How can a small protein hold on to a surface that is both highly charged and partly oily? That is the problem posed by the ribonuclease P protein component from an unclassified gammaproteobacterium. The site mixes lysines and arginines with hydrophobic side chains and an exposed β-strand. Burying a hydrophobic group is generally favorable, whereas a polar group taken out of water needs a new partner.

The target sequence: MRSSAEFDSVFKTPSEKVHSTSFLVLAKHLSGTPGTLGLVVGKKNIPKAVARNRFKRIVRESFRHLKTRNIDYVVLAKRPPKTETKKTLRRALDDAFLKIAAAGAPDDQ

The starting binder, a 72-residue miniprotein: MDIETAIILANAEVQRKGLDPNSEEGREEMKEYFEDNGVSEREVQRNPELYEEVLEEVENGELELDFEVLPQ

The predicted pose of the binder on its target:
């Protein structure tokens, strides 16, 4: 049973999608509720547990810098390219989160 | 959305709802997901190996789902 028939989860009906080589961000703007961060990380895409935990940590660090509320995010890990570094991943995540936050009604200056 | 991503996210949605992906309800949820995201049933059926690989990942507990609330 859904808590609201008018709203679907971020997985099914996102309002924004940002694609990158090593991740996909889905987002949905909410009304009046705290937002969440969902992480979907599979062994198929990132075989080593240490690397999966590092990916999650980088996503969480980028997410922590957000000042917006009322947005649900889901980040899906994809296979990273050989050229990806920690720094390039973080920059891409920061850009994706900011793009999504700017697309909705801002709740912060 | 590419077919691999769609299959992974459909399984994540089923897992998020606590449904068995091999149940009728779980399969119906995946079908709805594909329809909502513009992925045809024909395209999924043309990628049976990929579908089975992701399903195996889920069954082995290797598709990790973490959720947390934004800090105040």
């Amino acid at each position: 049973m859904r808590s609201s028939a008018e709203f679907d989860s971020v997985f099914k009906t996102p309002s924004e999608k940002v694609h990158s080589t090593s991740f996909l961000v889905l987002a949905k703007h909410l009304s009046g509720t705290p937002g969440t961060l969902g992480l979907v990380v599979g062994k198929k895409n990132i075989p080593k547990a240490v690397a999966r935990n590092r990916f999650k940590r980088i996503v969480r660090e980028s997410f922590r810098h957000l000042k917006t509320r009322n947005i649900d995010y889901v980040v899906l890990a994809k296979r990273p390219p050989k050229t990806e570094t920690k720094k390039t991943l973080r920059r891409a995540l920061d850009d994706a989160f900011l793009k999504i936050a700017a697309a909705g009604a801002p709740d912060d200056q | 959305m590419d077919i691999e991503t769609a299959i992974i996210l459909a399984n994540a949605e089923v897992q998020r709802k606590g449904l068995d992906p091999n149940s009728e309800e779980g399969r119906e949820e995946m079908k709805e997901y594909f329809e909502d995201n513009g992925v045809s049933e024909r395209e999924v059926q043309r990628n049976p190996e990929l579908y089975e690989e992701v399903l195996e990942e889920v069954e082995n507990g290797e598709l990790e789902l973490d959720f947390e609330v934004l800090p105040q």

All structures and effects on binding here are computed estimates, untested by experiment.

At the outset, the binder's first helix lies against target F11, V40 and L76, while its strand pairs with the backbone of target L37, L39 and V41. Acidic binder residues meet the surrounding positive charges. Each design alters the best binder so far, called the working design, and is compared with it. Changes always refer to binder residues.

## Design 1: E29A

True or false: E29A changes binding very little. True, according to the prediction. E29, in the binder's second helix, forms a salt bridge with target K12, whereas alanine makes no lasting contact. Binder E32 also pairs with K12 in the starting design, which may make E29 dispensable. The starting binder remains the working design.

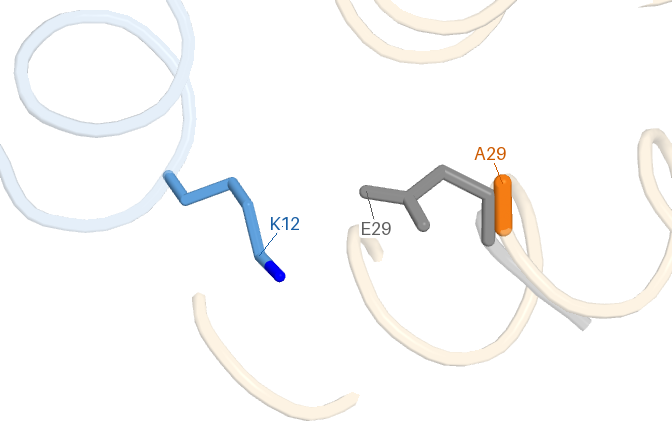
E29A beside target K12, with the old side chain in gray, the new one in orange and target residues in blue. In every panel, a dashed line is a polar contact in that particular model; the text follows the consensus of the predictions, so the two can differ.

## Design 2: E4F

Would you keep E4F or drop it? Drop it, since predicted binding suffers badly. E4, early in the first helix, forms salt bridges with target K44 and R79. The phenylalanine variant cannot be placed reliably on the target, so its contacts are unknown. An oily ring may be a poor fit for these charged surroundings.

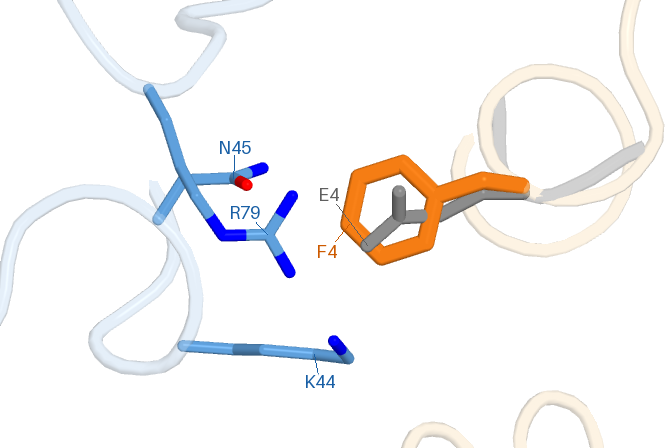
E4F near target K44, N45 and R79, with the variant laid onto the earlier design's pose.

## Design 3: E4R

Is E4R an improvement or a regression? Neither, as its computed binding is on par, and E4 stays. Arginine gives up both salt bridges and sits near the like charge of target K44. But the binder shifts: its E57 pairs with K44 and its R16 reaches target T36 and D72, while some hydrophobic contacts lapse. These gains may offset the losses. Lost charge alone therefore seems insufficient to explain the phenylalanine result.

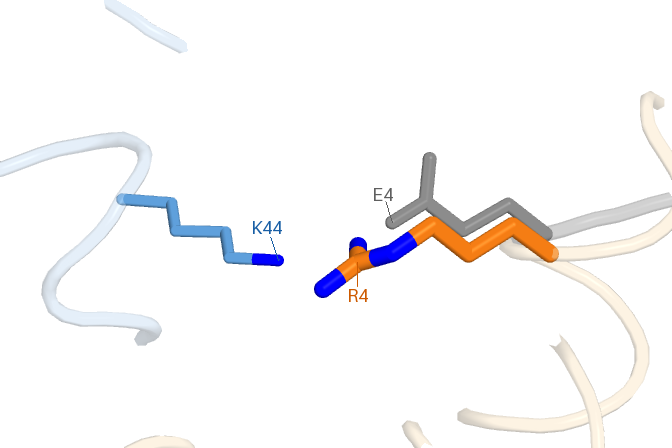
E4R near target K44, with the old binder laid onto the new pose.

## Design 4: E4Q+E57W

Does E4Q+E57W make a better binder? No, it is predicted to be a poorer one and is set aside. Q4 has no lasting partner. E57, in the fourth helix, lies against target G42 and K44 and hydrogen-bonds to the backbone of K43 and K44, but tryptophan keeps only a contact with K44. The binder also shifts. Losing those hydrogen bonds may matter, though either change could be responsible.

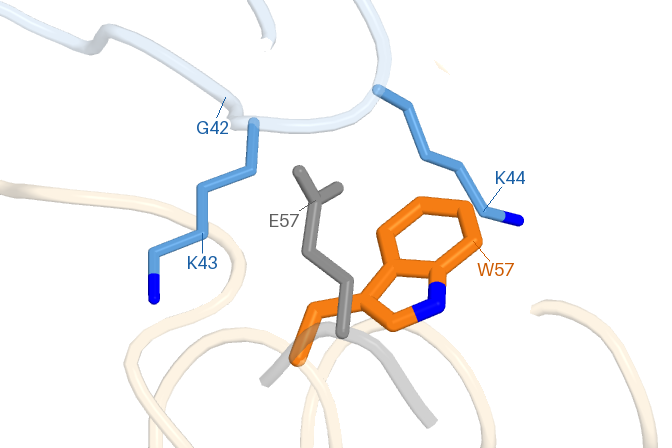
E57W beside target G42, K43 and K44.

## Design 5: L9R+E68H

True or false: L9R+E68H weakens binding. True, and the predicted loss is large, so both changes are discarded. L9, in the first helix, rests on target F11 and L76, while E68, on the strand, forms a salt bridge with target R60. No reliable bound structure emerges. Pushing a charge into a hydrophobic patch is a plausible cause, but its effect cannot be separated from that of H68.

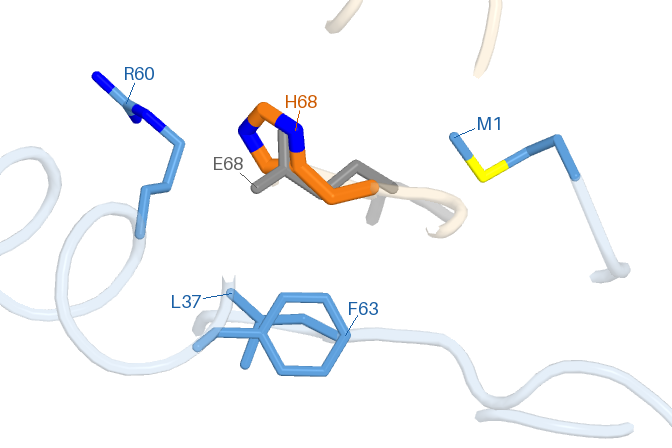
E68H with target M1, L37, R60 and F63.

## Design 6: E64I+P71V+Q72E

True or false: E64I+P71V+Q72E makes little difference. False, because modeled binding deteriorates sharply, and the working design stands. On the strand, I64 keeps the backbone bond to target V41 and still touches R52, but forfeits the salt bridges to R52 and K56. In the tail, position 71 has no lasting contact before or after, and E72 loses glutamine's hydrogen bond to target R69. Either polar loss could contribute.

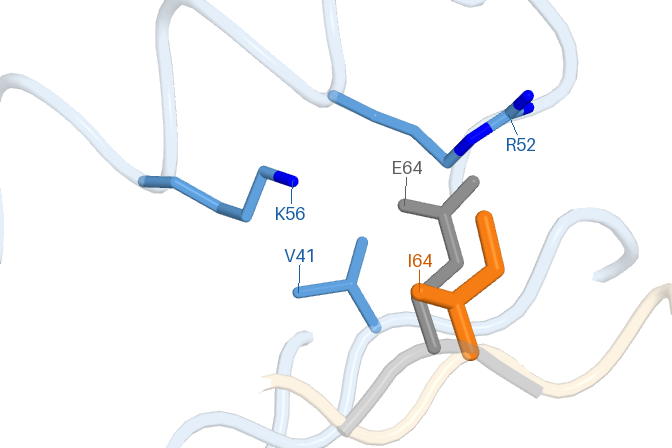
E64I with target V41, R52 and K56.

## Design 7: E13L

Would you keep E13L or drop it? Keep it: predicted binding improves, and this becomes the working design. E13, in the first helix, hydrogen-bonds to target S9 and touches F11. Leucine instead nestles against target D8 and K12. Removing a negative charge near D8 while adding nonpolar surface probably helps, even though binder E4 loses its salt bridge to target K44.

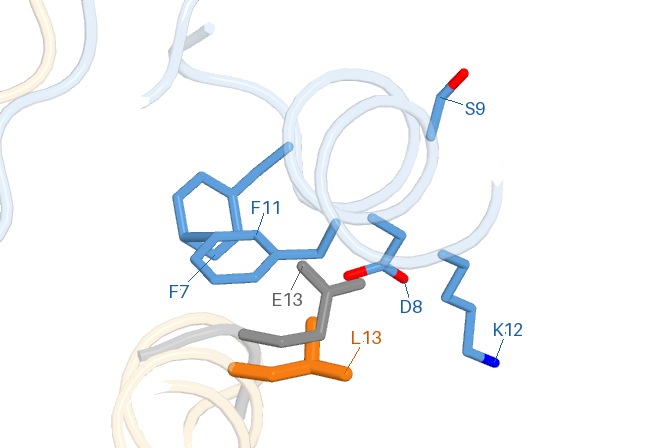
E13L among target F7, D8, S9, F11 and K12.

## Design 8: K17N+N37Y+V69Y

Is K17N+N37Y+V69Y an improvement or a regression? A regression in the prediction, so it goes no further. N17, in the first helix, loses lysine's salt bridge to target D8. Binder positions 37 and 69 only graze the target beforehand, and as tyrosines they reach target L26 and T36, respectively. However, the binder shifts and its L9 leaves target F11 and L76. The new peripheral contacts may not repay that central loss.

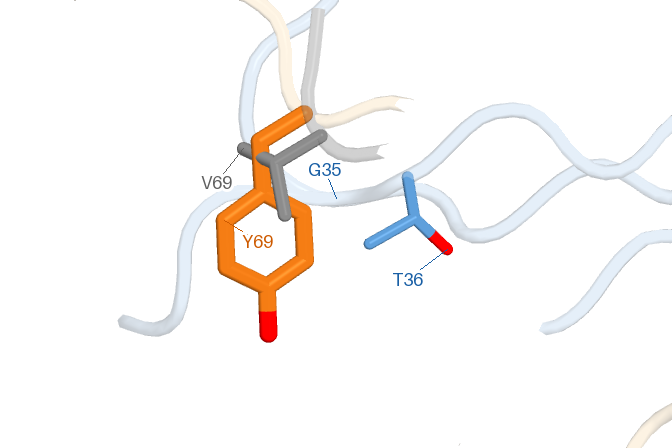
V69Y near target G35 and T36.

## Design 9: D2R+L9H+D66W

Is D2R+L9H+D66W a better binder than the working design? No, it is expected to bind far more poorly and is dropped. With no dependable pose, only the old contacts offer clues. Binder D2 brushes target K78, L9 covers target F11 and L76, and D66 on the strand forms salt bridges with target K56 and R60. Removing two acids and making L9 more polar could each hurt on this surface.

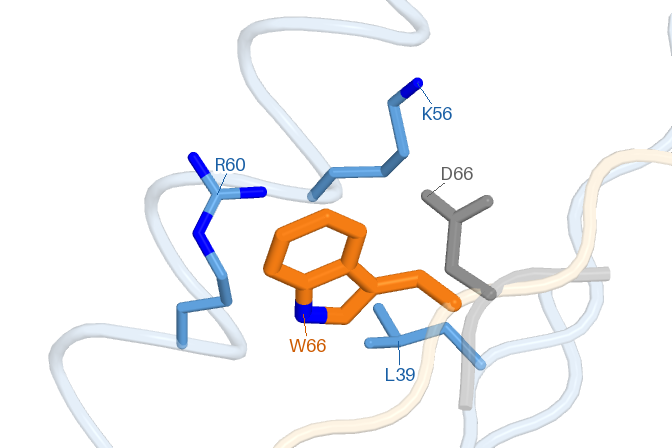
D66W with target L39, K56 and R60.

## Design 10: E49D+L65F

True or false: E49D+L65F makes a weaker binder. True, as computed, so neither change is kept. Position 49, in the fourth helix, has no persistent target contact with either acid. On the strand, L65 touches target V40, and phenylalanine adds target F7. Elsewhere contacts come and go, with binder L13 leaving target D8. The larger ring may disturb the neighboring fit, although this pair does not isolate it.

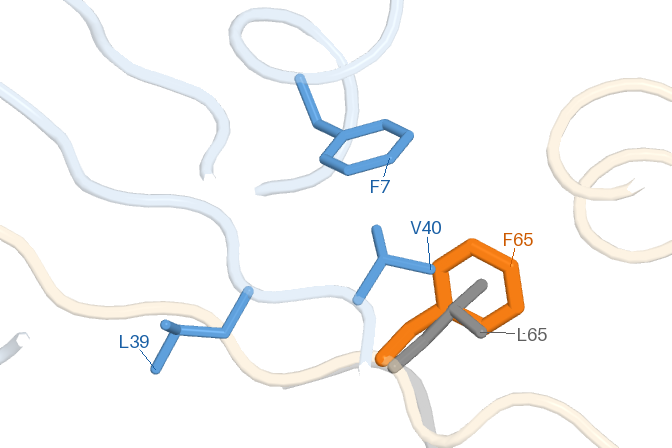
L65F with target F7, L39 and V40.

## Design 11: T5D+L13W+E64K

True or false: T5D+L13W+E64K changes binding very little. True in the model, and the working design is unchanged. In the first helix, T5 touches target L76, while aspartate also reaches L24 and forms a salt bridge with K78. W13 adds target F11 to leucine's contacts. K64 retains its backbone bond to target V41 but loses the salt bridges to R52 and K56. Gains in the helix may be canceling a loss on the strand.

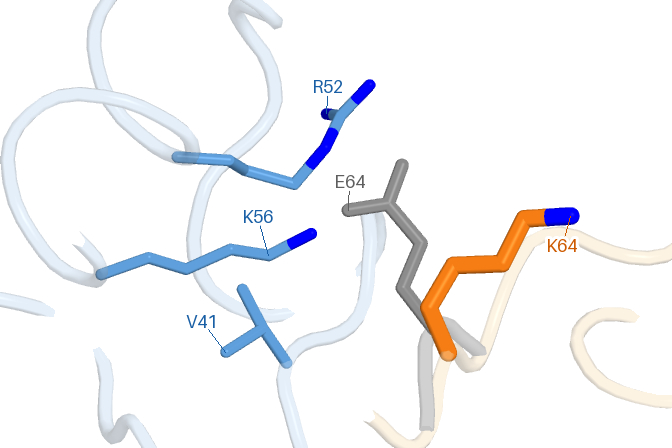
E64K with target V41, R52 and K56.

## Design 12: T5D+N37H

Would you keep T5D+N37H or drop it? Keep it, as binding is predicted to improve, and both changes join E13L in the working design. D5 again meets target L24, L76 and K78. In the second helix, N37 only skims target K17, whereas histidine hydrogen-bonds to it and to the backbone of target F11 and K12, while resting against P14. Binder E4 also regains target K44. Both new residues find polar partners, so the credit cannot be assigned to either alone.

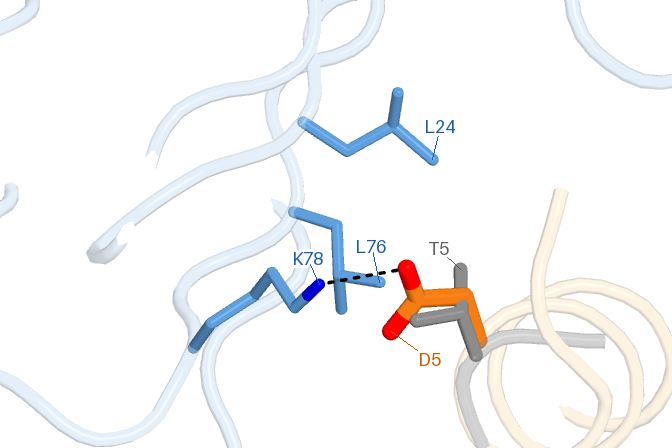
T5D with target L24, L76 and K78.

## Design 13: R16Y+E68F

Is R16Y+E68F an improvement or a regression? Neither, since modeled binding is about level, and the pair is not adopted here. In the first helix, Y16 lies against target S4, F7 and D8, giving up arginine's hydrogen bond to S4 and salt bridge to D8. Binder K17 pairs with D8 instead. F68 keeps the backbone bond to target L37 and contacts L39 and R60, but loses the salt bridges to R60 and R64. Aromatic packing appears roughly to replace the lost polar interactions.

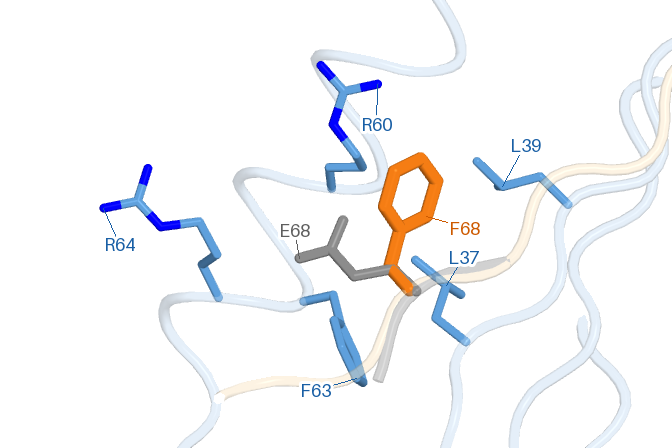
E68F with target L37, L39, R60, F63 and R64.

## Design 14: R16Y+Y33F+E68F

Does R16Y+Y33F+E68F make a better binder? Yes, by the prediction, and all three changes enter the working design. Y16 now touches target S4 and F7, and F68 lies against target L37 and R60. In the second helix, F33 stays on target F11 but loses tyrosine's hydrogen bond to its backbone and the contact with K12.

Only Y33F separates this design from the previous one, so it tips the balance in this combination. The contacts do not show why. Perhaps the hydroxyl costs more to bury than its bond returns, especially as binder H37 also engages that backbone.

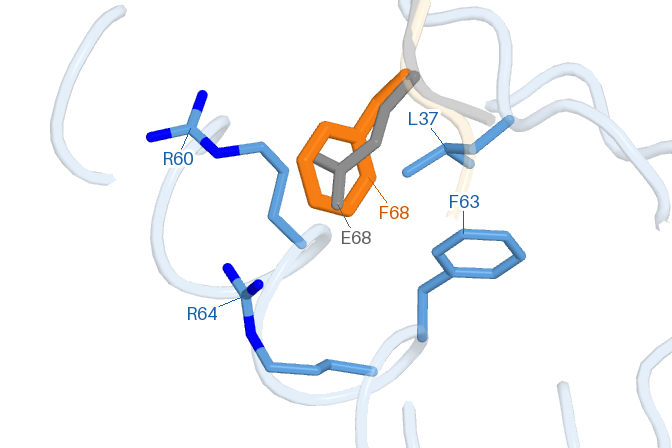
E68F with target L37, R60, F63 and R64.

## Design 15: H37R

True or false: H37R weakens binding. True, with a large predicted loss, so histidine stays. Arginine only grazes target F11 and K12, losing the backbone hydrogen bonds and the contacts with P14 and K17. Binder E4 also loses target R79. A long, positive side chain near two target lysines seems a poor substitute for the compact histidine ring.

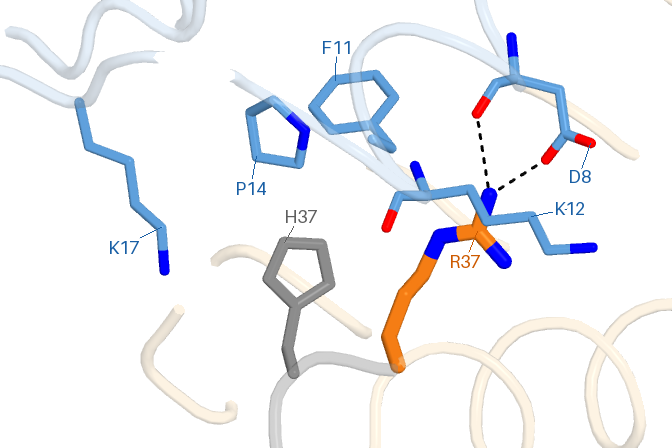
H37R among target D8, F11, K12, P14 and K17.

## Design 16: L65F

True or false: L65F on its own makes little difference. False, for computed binding deteriorates, and leucine is retained. Phenylalanine keeps the contact with target V40 and adds F11 and G38, while binder E29 comes near the like charge of target D8. Touching more of the target need not mean fitting it better. Crowding could explain both this result and the earlier one with F65, though the contacts do not establish it.

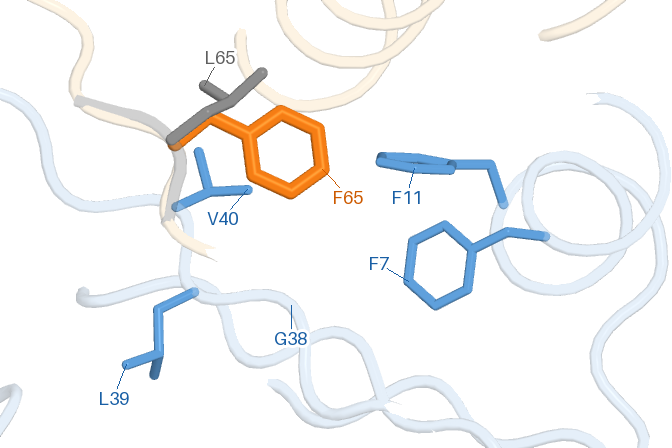
L65F with target F7, F11, G38, L39 and V40.

## Design 17: L9F+E64R

Would you keep L9F+E64R or drop it? Drop it, because predicted binding falls steeply. F9 extends beyond target F11 and L76 to L24, L26, V40 and V74. R64, however, loses the backbone bond to target V41 and the salt bridges to R52 and K56, and binder D66 leaves target L39. Repulsion may loosen the strand, or the bulky ring may displace it. The tie obtained with K64 cautions against blaming charge alone.

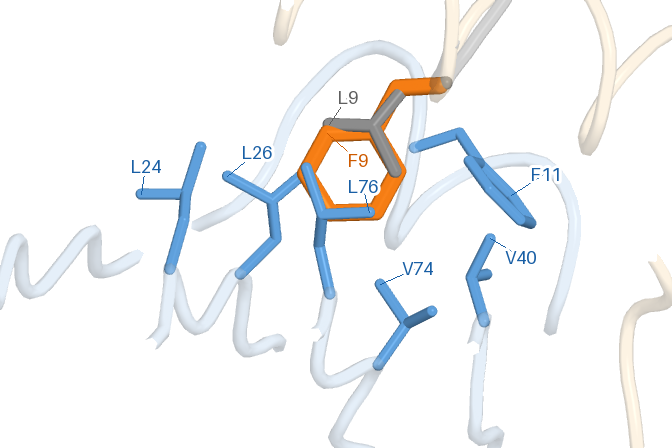
L9F with target F11, L24, L26, V40, V74 and L76.

## What the target wants

The best binder is design 14, carrying T5D+E13L+R16Y+Y33F+N37H+E68F. It has a confidently modeled interface and is predicted to bind far better than the start.

Its sequence: MDIEDAIILANALVQYKGLDPNSEEGREEMKEFFEDHGVSEREVQRNPELYEEVLEEVENGELELDFFVLPQ

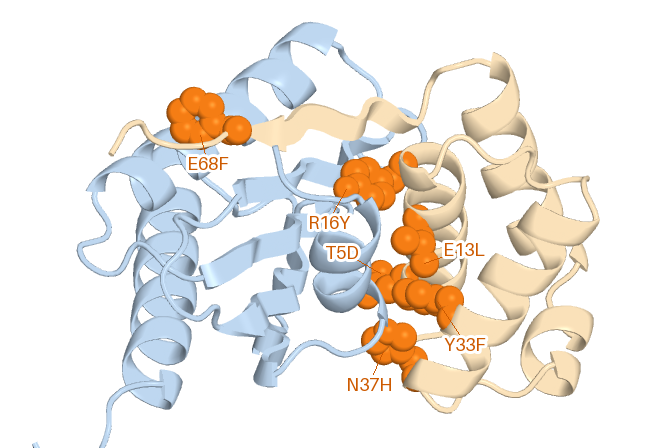
The final complex, with the target in pale blue, the binder in pale orange and side chains that differ from the start as orange spheres.

The predictions favor a hydrophobic center of modest bulk, with binder L9, L13, F33 and L65 covering the region around target F11, V40 and L76. Beside it, they favor a strand whose positions 64, 66 and 68 pair with the target backbone. Binder H37 supplies hydrogen bonds near target F11, K12 and K17, and aromatic residues at 16 and 68 are accommodated.

Around this center, the favored design sets acids against the target's basic residues: D5 by K78, E4 and E57 by K44, and E64 and D66 by R52 and K56. Not every salt bridge is needed, as the ties with A29 and R4 suggest.

The predictions argue most directly against phenylalanine at binder positions 4 and 65 and arginine at 37. Replacing L9, E57, E64 or D66 also looks risky, although those changes are only seen in combinations.